Scientist: Glu61 catches my eye first: an acid on a target helix, with several binder residues gathered around it. The target is the damage-inducible protein DinB, from a bacterium, and the binder is a nanobody of 119 residues. What do we have to work with?

Target sequence: MNPRLMGIIHWYDAESKSSERMIQAIPSDKLGKKIHAKLRTAGELAMHMADSVRDLTATIETGKLVMSEPMPVLASTAELAANYTSAAGRLLSEAKKFTDAQLNMKYPFEMGGKIVWEPTGFELLSGYICHEIHHRAQIGVVLRMLDAKVPGMYGPTADDM

Starting nanobody: QVQLVESGGGLVQAGGSLRLSCGASGTISILGNMGWYRQASGKQRELVASILSNGGANYADSVKGRFTISRDNAKNTVYLQMNSLKPEDTAVYYCKAREVTRYGSEDYWGQGTQVTVSS

A model of the two together, with the target as the first chain:
């Protein structure tokens, strides 16, 4: 396996476990709680993270960028966590099959018959890690606003002190 | 359901060329990886070449430099150009295509086409 690919896979594996921990921290009775009209709920964020991981897996399997419609938010934290873990596991399995050539190929996204974005496989894999960290952090803020405990990610939180 | 139809097999002298084609039809979501496998008599089926819709290709070491895979996304068709054929390339060649959906994928196989390379 290419060392660059191996490094990204190890990075995602670690980050996906942290993402699962954040999703598990959402109280089930607060999944749909709105804290602002223009913000996603914790449940919507967790679902979006899993949906995005599935889109990345489909992109890897097809050679073109896939962006699917949002799925309905699942009814419990346990279901959201299992759904995310299933999506993450499948991505790890498929990413291991990448070749150096495929990692360096471009994955076009078209709108109106024009290519509007054309990232490489490397840019996609690393960019989706960043996307996940971004939305995971939003869950942490939502939890804080709802007076729920926020788990540690890269160190302790105020709940650990 | 995806149906795969292969063509282009046959008998050829060593050093010659053949071009295989495989068209996919049926009710199709998104076709992912498409490619060719081969099975020589008494051996396991092995990958020959595969290709993604962006042209990202993978080749078995035994065929690199001699075989070229390509695809026409508009026609859902994959091609294998086989040059500098050797008797050890003799096999049944199978087309494989992966249908990709939101939650998974499924592989489909063609019926196979015989390629025979005489010395």
């Amino acid at each position: 396996m290419n060392p660059r690919l191996m490094g990204i896979i190890h990075w995602y594996d670690a980050e996906s476990k942290s993402s699962e921990r954040m999703i598990q921290a959402i109280p089930s009775d607060k999944l749909g709680k709105k804290i602002h009209a223009k913000l996603r709920t914790a449940g919507e964020l967790a679902m979006h993270m899993a949906d995005s991981v599935r889109d990345l897996t489909a992109t890897i399997e097809t050679g073109k960028l896939v962006m699917s419609e949002p799925m309905p938010v699942l009814a419990s934290t346990a279901e959201l966590a299992a759904n995310y873990t299933s999506a993450a596991g499948r991505l790890l399995s498929e990413a291991k099959k990448f070749t150096d050539a495929q990692l360096n190929m471009k994955y076009p996204f078209e709108m109106g018959g024009k290519i509007v974005w054309e990232p490489t496989g490397f840019e996609l894999l690393s960019g989706y890690i960043c996307h996940e960290i971004h939305h995971r952090a939003q869950i942490g803020v939502v939890l804080r606003m709802l007076d729920a405990k926020v788990p540690g990610m890269y160190g302790p939180t105020a709940d650990d002190m | 359901q995806v149906q795969l139809v292969e063509s282009g097999g046959g008998l050829v002298q060593a050093g010659g060329s053949l071009r295989l084609s495989c068209g996919a039809s049926g009710t199709i979501s998104i076709l992912g990886n498409m490619g060719w496998y081969r099975q020589a008599s008494g051996k396991q089926r092995e990958l020959v070449a595969s290709i993604l819709s962006n042209g990202g290709a993978n080749y078995a070491d035994s065929v690199k430099g001699r075989f070229t895979i390509s695809r026409d996304n508009a026609k859902n068709t994959v091609y294998l150009q086989m040059n500098s054929l050797k008797p050890e390339d003799t096999a049944v060649y199978y087309c494989k295509a992966r249908e990709v959906t939101r939650y998974g994928s499924e592989d489909y196989w063609g019926q196979g086409t015989q390629v025979t390379v005489s010395s």

Colleague: Everything here, the structures as well as the verdicts on binding, is computer prediction; no assay stands behind it. Residues are numbered sequentially along each chain. In the starting model, the binder's Arg98 forms salt bridges with the target's Glu61 and Glu94, although the target's Lys97 lies close by with the same charge. Binder Ser105 hydrogen-bonds to Glu61 and Arg90, and binder Asn33 pairs backbone to backbone with Glu61. Nearby, binder Ile30, Leu52 and Val100 rest against the target's Thr62. The binding loops are CDR1, CDR2 and CDR3, and each variant is compared with the incumbent, the best design so far.

Scientist: Start in CDR3, with two mutations together: G104M and S105N. Gly104 has only slight contact with the target's Arg90, while Ser105 hydrogen-bonds to Glu61 and Arg90. Does the pair help?

Colleague: This variant is much less likely to bind, by the model, so the start remains the incumbent. The complex can't be placed with confidence, so no new contacts can be read. Both new side chains are larger, which may crowd this part of the loop, but the pair can't be separated.

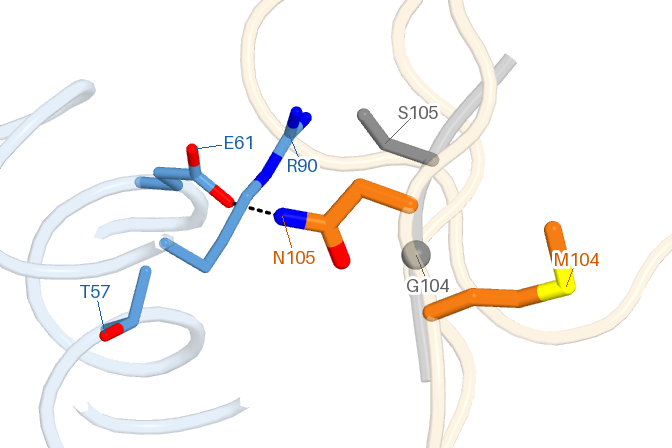
Close-up of S105N and G104M with target residues Thr57, Glu61 and Arg90; old side chains are gray, new ones orange and the target's residues blue. Each close-up shows one of several predicted models, with close polar atoms joined by dashes; the text counts only contacts that most of the models share.

Scientist: Same two positions, smaller replacements: G104T and S105A. The old contacts are the ones just described. What changes?

Colleague: Predicted affinity is far lower, and the start stays. Again the model offers no reliable placement. Alanine has no side-chain group to hydrogen-bond with Glu61 or Arg90, which probably hurts, though G104T could share the blame.

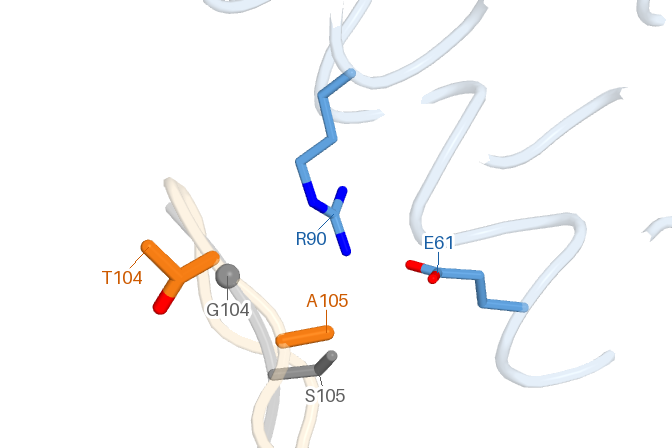
Close-up of S105A and G104T with target residues Glu61 and Arg90.

Scientist: Next, R102D with G104Y. Arg102, also in CDR3, uses its side chain to hydrogen-bond to the backbone of the target's Glu69 and lies against Met71. Gly104 is still only grazing Arg90. Could an acid and an aromatic ring work here?

Colleague: The pair is predicted to be strongly deleterious, and it is dropped. No trustworthy interface emerges. R102D swaps a long positive side chain for a short negative one, a plausible cause, but G104Y adds a bulky ring at the same time.

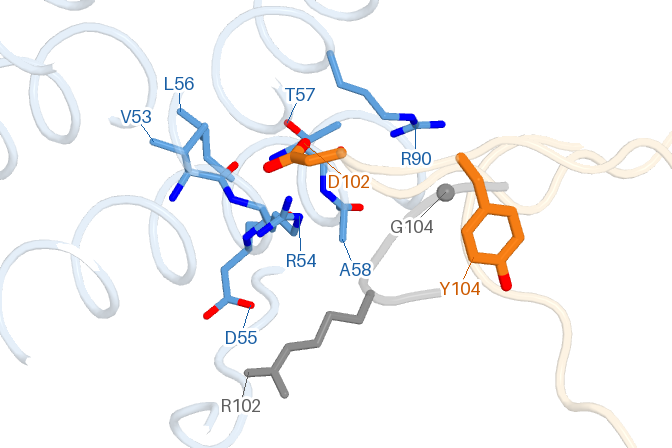
Close-up of R102D and G104Y, the variant laid onto the earlier design's pose, with target residues Val53, Arg54, Asp55, Leu56, Thr57, Ala58 and Arg90.

Scientist: Now one mutation in CDR2 and one in CDR3: G55F and Y103F. Gly55 just reaches the target's Met105, and Tyr103 sits against Arg54 and Met71. Is more aromatic surface useful?

Colleague: It is expected to be a far weaker binder, so nothing carries forward. The modelled complex is too uncertain to list contacts. Y103F removes only a hydroxyl, whereas G55F puts a large ring where there was no side chain; the bulk is the likelier problem, but that is a guess.

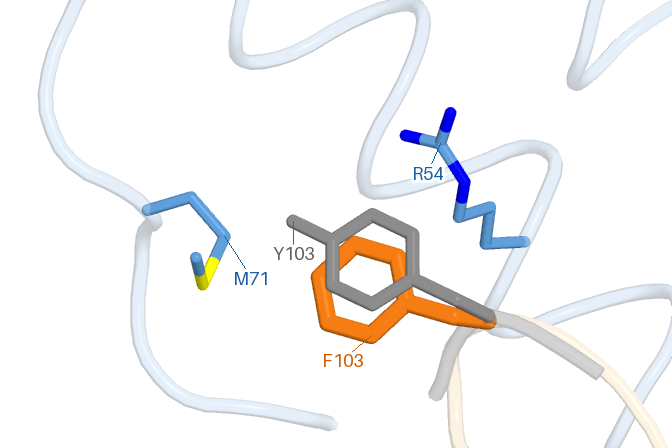
Close-up of Y103F with target residues Arg54 and Met71.

Scientist: Keep to CDR2, then: L52I and G55L. Leu52 touches the target's Thr62, Gly63 and Gln102, and Gly55 makes that same light contact with Met105. Both new residues are greasy. Does that suit the surface?

Colleague: Not according to the model, which expects it to reduce affinity severely. The start holds its place, and the variant has no dependable pose. L52I is a modest change of shape, while G55L adds real bulk, so crowding at 55 is a reasonable suspicion, not a demonstrated cause.

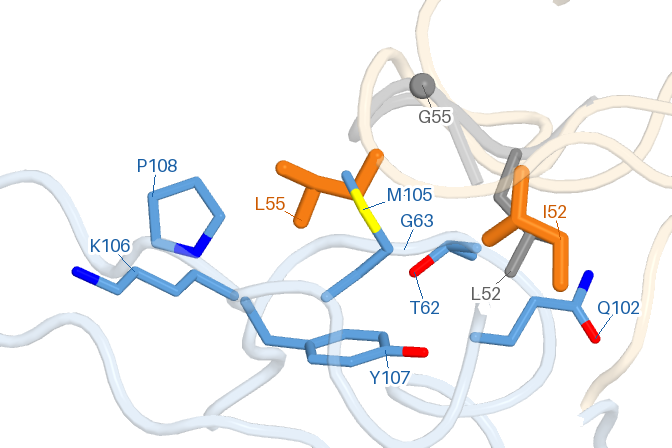
Close-up of L52I and G55L, the variant laid onto the earlier design's pose, with target residues Thr62, Gly63, Gln102, Met105, Lys106, Tyr107 and Pro108.

Scientist: What about two tyrosines, L31Y in CDR1 and G55Y in CDR2? Leu31 has only a marginal contact with Thr62, and Gly55 with Met105.

Colleague: By the model, this one is much less likely to bind, and the incumbent is unchanged. There is no confident arrangement to inspect. Two large rings arrive at once, so size may be the trouble, but the result doesn't say which ring matters.

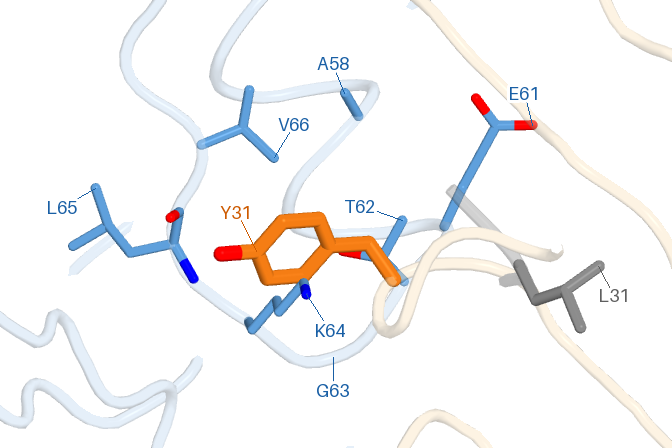
Close-up of L31Y, the variant laid onto the earlier design's pose, with target residues Ala58, Glu61, Thr62, Gly63, Lys64, Leu65 and Val66.

Scientist: A single mutation in CDR2: S53I. Ser53 pairs with the target's Thr62 backbone to backbone, and its side chain hydrogen-bonds to Thr62's backbone as well. Isoleucine would give up that second bond.

Colleague: Predicted affinity is higher, so S53I is kept and becomes part of the new incumbent. The backbone pairing survives, and Ile53 now lies against Thr62 and Lys64. The added nonpolar contact probably more than repays the lost side-chain hydrogen bond.

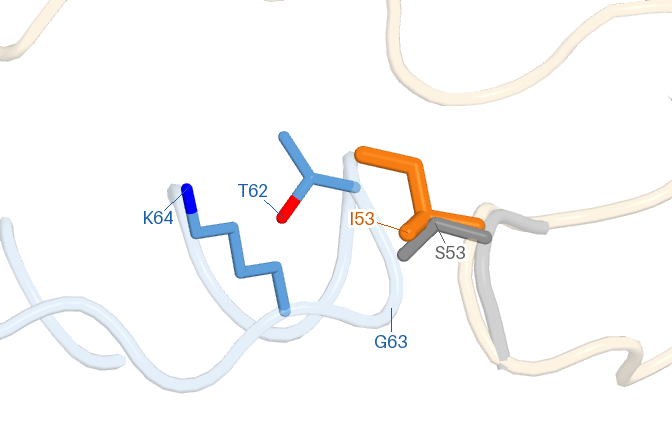
Close-up of S53I with target residues Thr62, Gly63 and Lys64.

Scientist: With Ile53 in place, try I30L in CDR1 and N58D in CDR2. Ile30 leans on Thr62, and Asn58 contacts the target's Thr99.

Colleague: The pair is predicted to be neutral, so the incumbent stands. Leu30 keeps its contact with Thr62. Asp58 hydrogen-bonds to Thr99 and to the backbone of Ala101, touching both residues. Elsewhere, binder Arg102 gains a hydrogen bond to Ser68, but binder Asn33 loses its backbone pairing with Glu61 and Tyr103 its contact with Met71. Gains and losses may roughly cancel.

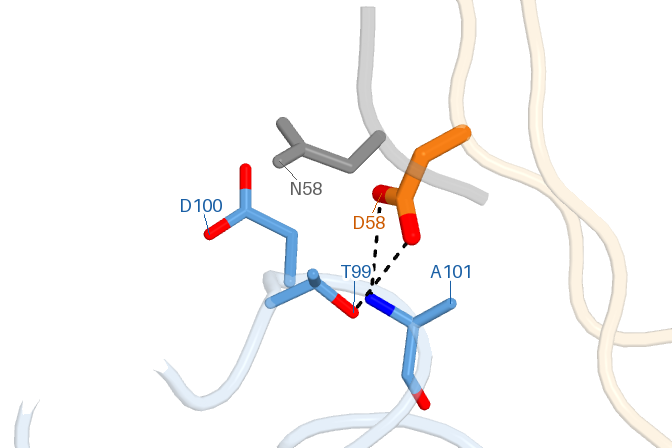
Close-up of N58D with target residues Thr99, Asp100 and Ala101.

Scientist: Then N58D by itself, on the same incumbent. Asn58 starts from that one contact with Thr99. Does the acid do better alone?

Colleague: No real change in affinity is expected, and it isn't adopted. Asp58 again bonds to Thr99 and to Ala101's backbone, but it also sits near the target's Asp100, another negative charge. That repulsion, along with the loss of Asn33's pairing with Glu61, may offset the new bonds.

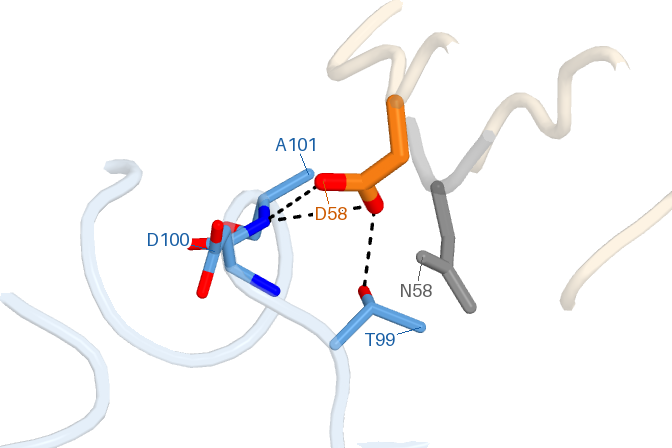
Close-up of N58D on its own with target residues Thr99, Asp100 and Ala101.

Scientist: Back to pairs: G32S in CDR1 and R102L in CDR3. Gly32 only brushes Glu61 and Thr62. Arg102 holds Glu69's backbone through its side chain and lies against Met71.

Colleague: This is expected to be a much weaker binder and is set aside. The pose is unreliable. Leucine could still offer Met71 a greasy surface, but it can't hydrogen-bond or carry Arg102's charge. G32S may contribute too.

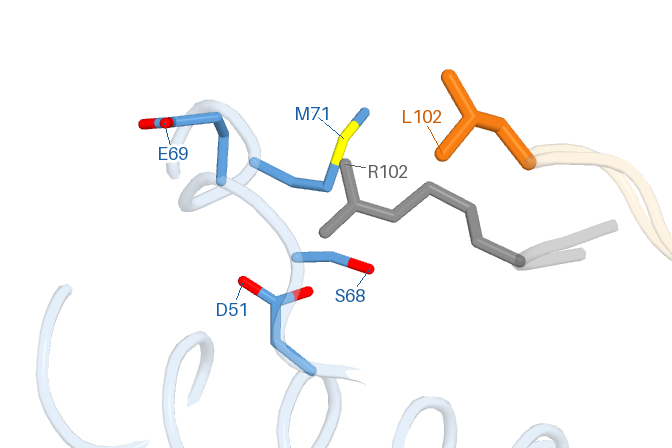
Close-up of R102L, the variant laid onto the earlier design's pose, with target residues Asp51, Ser68, Glu69 and Met71.

Scientist: In CDR3, V100H and G104Q. Val100 nestles against the target's Ala58, Glu61 and Thr62, while Gly104 has its usual faint contact with Arg90. Would a polar ring beside Glu61 pay off?

Colleague: The pair is predicted to be deleterious, though the complex can still be modelled. His100 gains a hydrogen bond to Glu61 and keeps touching Ala58 and Thr62; Gln104 still only skims Arg90. Ile30's contact with Thr62 and Asn33's pairing with Glu61 both disappear. Those losses may outweigh the new bond. The incumbent keeps Val100 and Gly104.

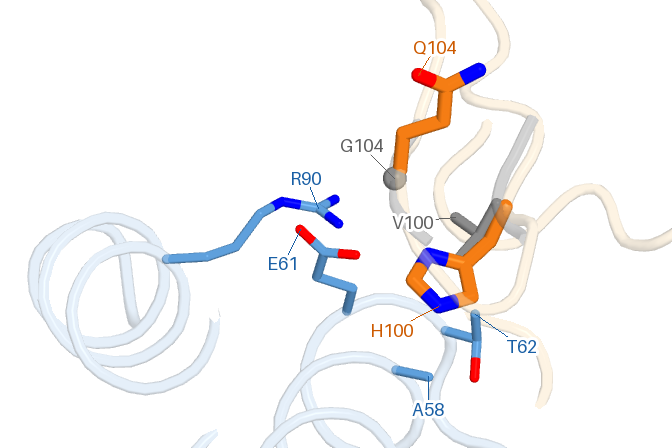
Close-up of V100H and G104Q with target residues Ala58, Glu61, Thr62 and Arg90.

Scientist: Gly32 deserves a test of its own: G32N. It has only that faint contact with Glu61 and Thr62, so is there room for a polar side chain?

Colleague: Apparently not: the variant is much less likely to bind, by the model, and glycine stays. No confident complex is left to describe. Here the single mutation carries the whole effect, and the likely reason is that even a medium-sized side chain is too much at this spot.

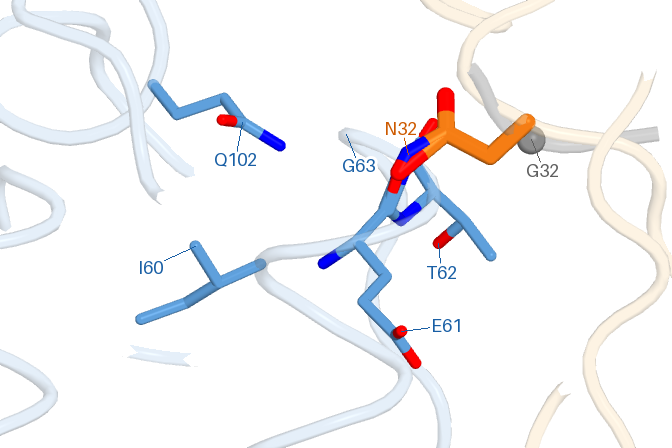
Close-up of G32N with target residues Ile60, Glu61, Thr62, Gly63 and Gln102.

Scientist: And I30L alone? Ile30 lies against Thr62, and leucine is about as large and as greasy.

Colleague: It is predicted to be neutral, so Ile30 remains. Leu30 makes the same contact with Thr62, which fits the similar chemistry. Binder Ser105 loses its hydrogen bond to Arg90 in this model, with no visible penalty overall.

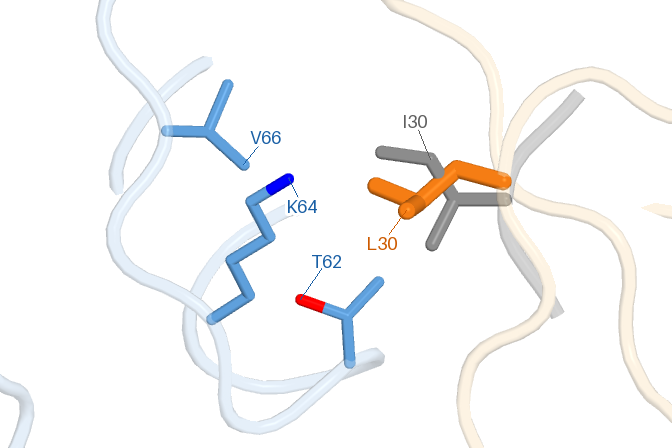
Close-up of I30L with target residues Thr62, Lys64 and Val66.

Scientist: Gly32 again, this time with a greasy side chain: G32L. The old contacts with Glu61 and Thr62 are as slight as before.

Colleague: Predicted affinity is far lower here too, and the incumbent is untouched. The model can't settle on an interface. Since a polar and a nonpolar residue both fail alone, added size looks a better explanation than polarity.

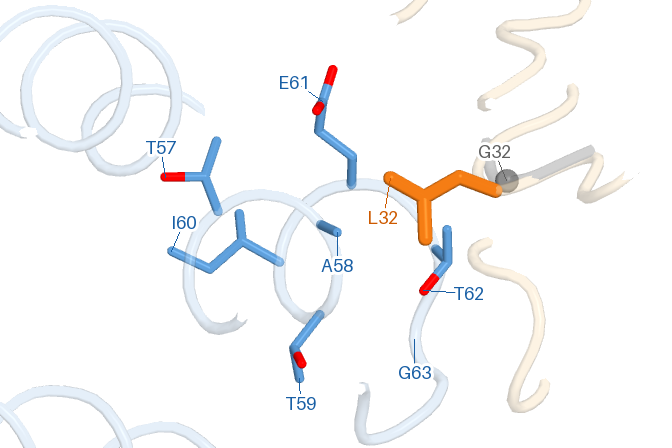
Close-up of G32L, the variant laid onto the earlier design's pose, with target residues Thr57, Ala58, Thr59, Ile60, Glu61, Thr62 and Gly63.

Scientist: Next, N54D in CDR2 with G104P in CDR3. In the incumbent, Asn54 sits against the target's Gly63, Met105 and Tyr107; Gly104 just meets Arg90.

Colleague: The model expects a severe drop in affinity, so both are rejected. No contacts can be trusted. N54D adds a negative charge, and G104P puts a rigid residue in place of a flexible one. Either could be responsible.

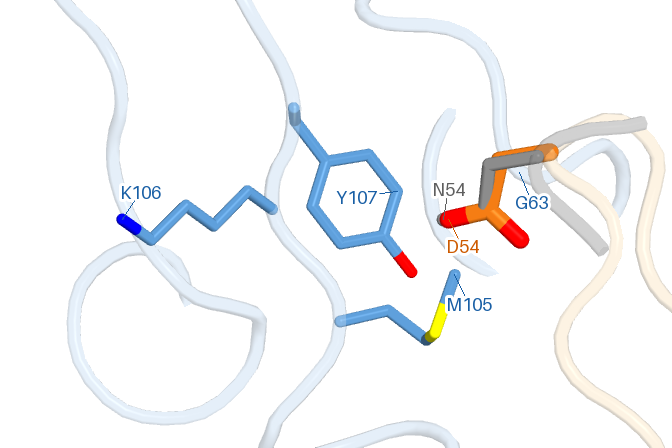
Close-up of N54D, the variant laid onto the earlier design's pose, with target residues Gly63, Met105, Lys106 and Tyr107.

Scientist: Return to position 58 with something smaller: N58S. Asn58 contacts Thr99 and little else.

Colleague: The prediction is neutral, and Asn58 stays. Ser58 retains only a trace of contact with Thr99. The old contact was probably worth little, so trimming it costs little.

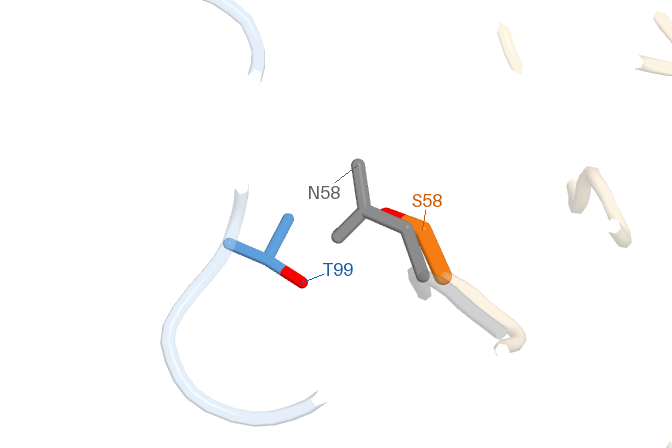
Close-up of N58S with target residue Thr99.

Scientist: Now N58D together with G104Q. Asn58 has its contact with Thr99, and Gly104 its weak one with Arg90. Each mutation has appeared before, but not in this combination.

Colleague: Together they are expected to enhance affinity, and both join S53I in the new incumbent. Asp58 bonds to Thr99 and Ala101's backbone, still close to Asp100. Gln104 scarcely meets Arg90, but the backbone of its neighbor Thr101 gains a hydrogen bond to Arg90. N58D alone was neutral, so the gain appears only with Gln104 added. The contacts don't clearly explain why.

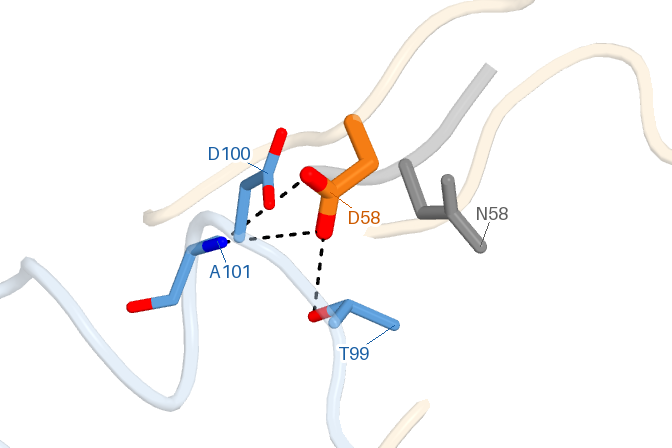
Close-up of N58D, from the variant with G104Q, with target residues Thr99, Asp100 and Ala101.

Scientist: On that incumbent, R102Y. Arg102 now forms salt bridges with the target's Asp51 and Asp55, hydrogen-bonds to Ser68 and touches Met71, while its backbone bonds to Arg90. Can tyrosine replace all that?

Colleague: Not fully: it is expected to be a weaker binder, and Arg102 is retained. Tyr102 hydrogen-bonds to Asp51, touches Arg54, Ser68 and Met71, and keeps the backbone bond to Arg90. Asn33 even regains its pairing with Glu61. The likely cost is the positive charge that answered two acids.

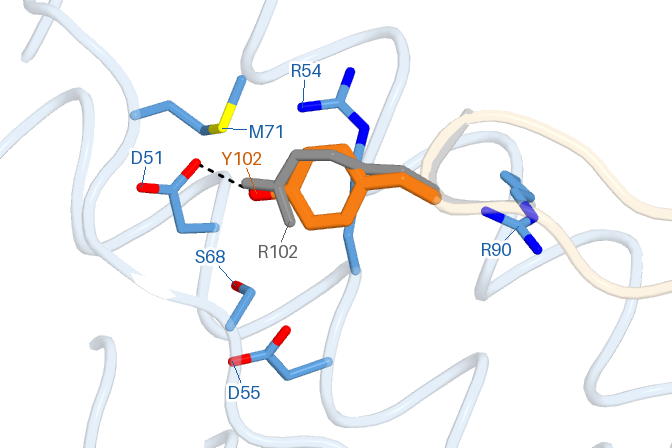
Close-up of R102Y with target residues Asp51, Arg54, Asp55, Ser68, Met71 and Arg90.

Scientist: So which design comes out on top?

Colleague: The one carrying S53I, N58D and G104Q. The model expects it to bind much more strongly than the start, with moderate confidence in the interface.

Final nanobody: QVQLVESGGGLVQAGGSLRLSCGASGTISILGNMGWYRQASGKQRELVASILINGGADYADSVKGRFTISRDNAKNTVYLQMNSLKPEDTAVYYCKAREVTRYQSEDYWGQGTQVTVSS

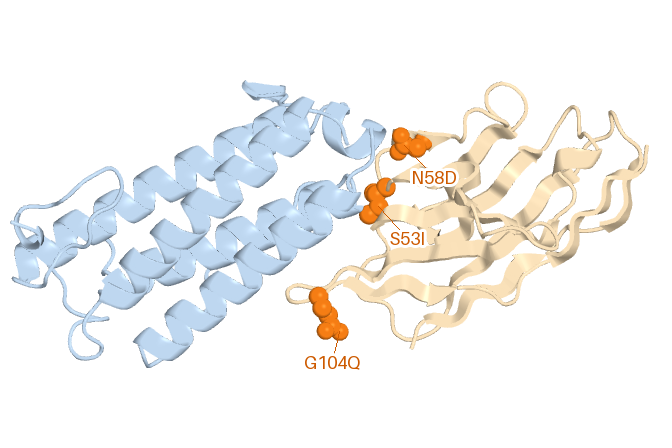
The whole final complex, with the target pale blue, the binder pale orange, and the side chains that differ from the start shown as orange spheres.

Scientist: What does this target want from a binder, then?

Colleague: The predictions favor a greasy patch around Thr62, flanked by charge. Binder positions 30, 52, 53 and 100 supply the patch. Isoleucine or leucine serves at 30, and isoleucine beats serine at 53. Leucine at 52 and valine at 100 remain the best choices seen, though both were challenged only within pairs.

Position 102 wants arginine, facing Asp51 and Asp55: tyrosine alone weakens the prediction, and aspartate and leucine fail in pairs. Arg98, opposite Glu61 and Glu94, was never varied, so its value is inferred from its salt bridges. Serine at 105 looks worth keeping for its bonds to Glu61 and Arg90, but its replacements always came with changes at 104.

Position 58 is tolerant: asparagine, serine and aspartate score alike alone, and aspartate belongs to the best design only alongside Gln104.

Scientist: And what should a designer avoid?

Colleague: Any side chain at 32, where asparagine and leucine each fail alone. Bulk at 55 is suspect as well, since phenylalanine, leucine and tyrosine all fail there, though always with a partner mutation. Position 104 is subtler: methionine, threonine, tyrosine and proline sit in failing pairs, while glutamine appears in one pair that helps and one that hurts. Judge it by its companions, and don't expect a new hydrogen bond to guarantee a gain: V100H made one and still lost ground.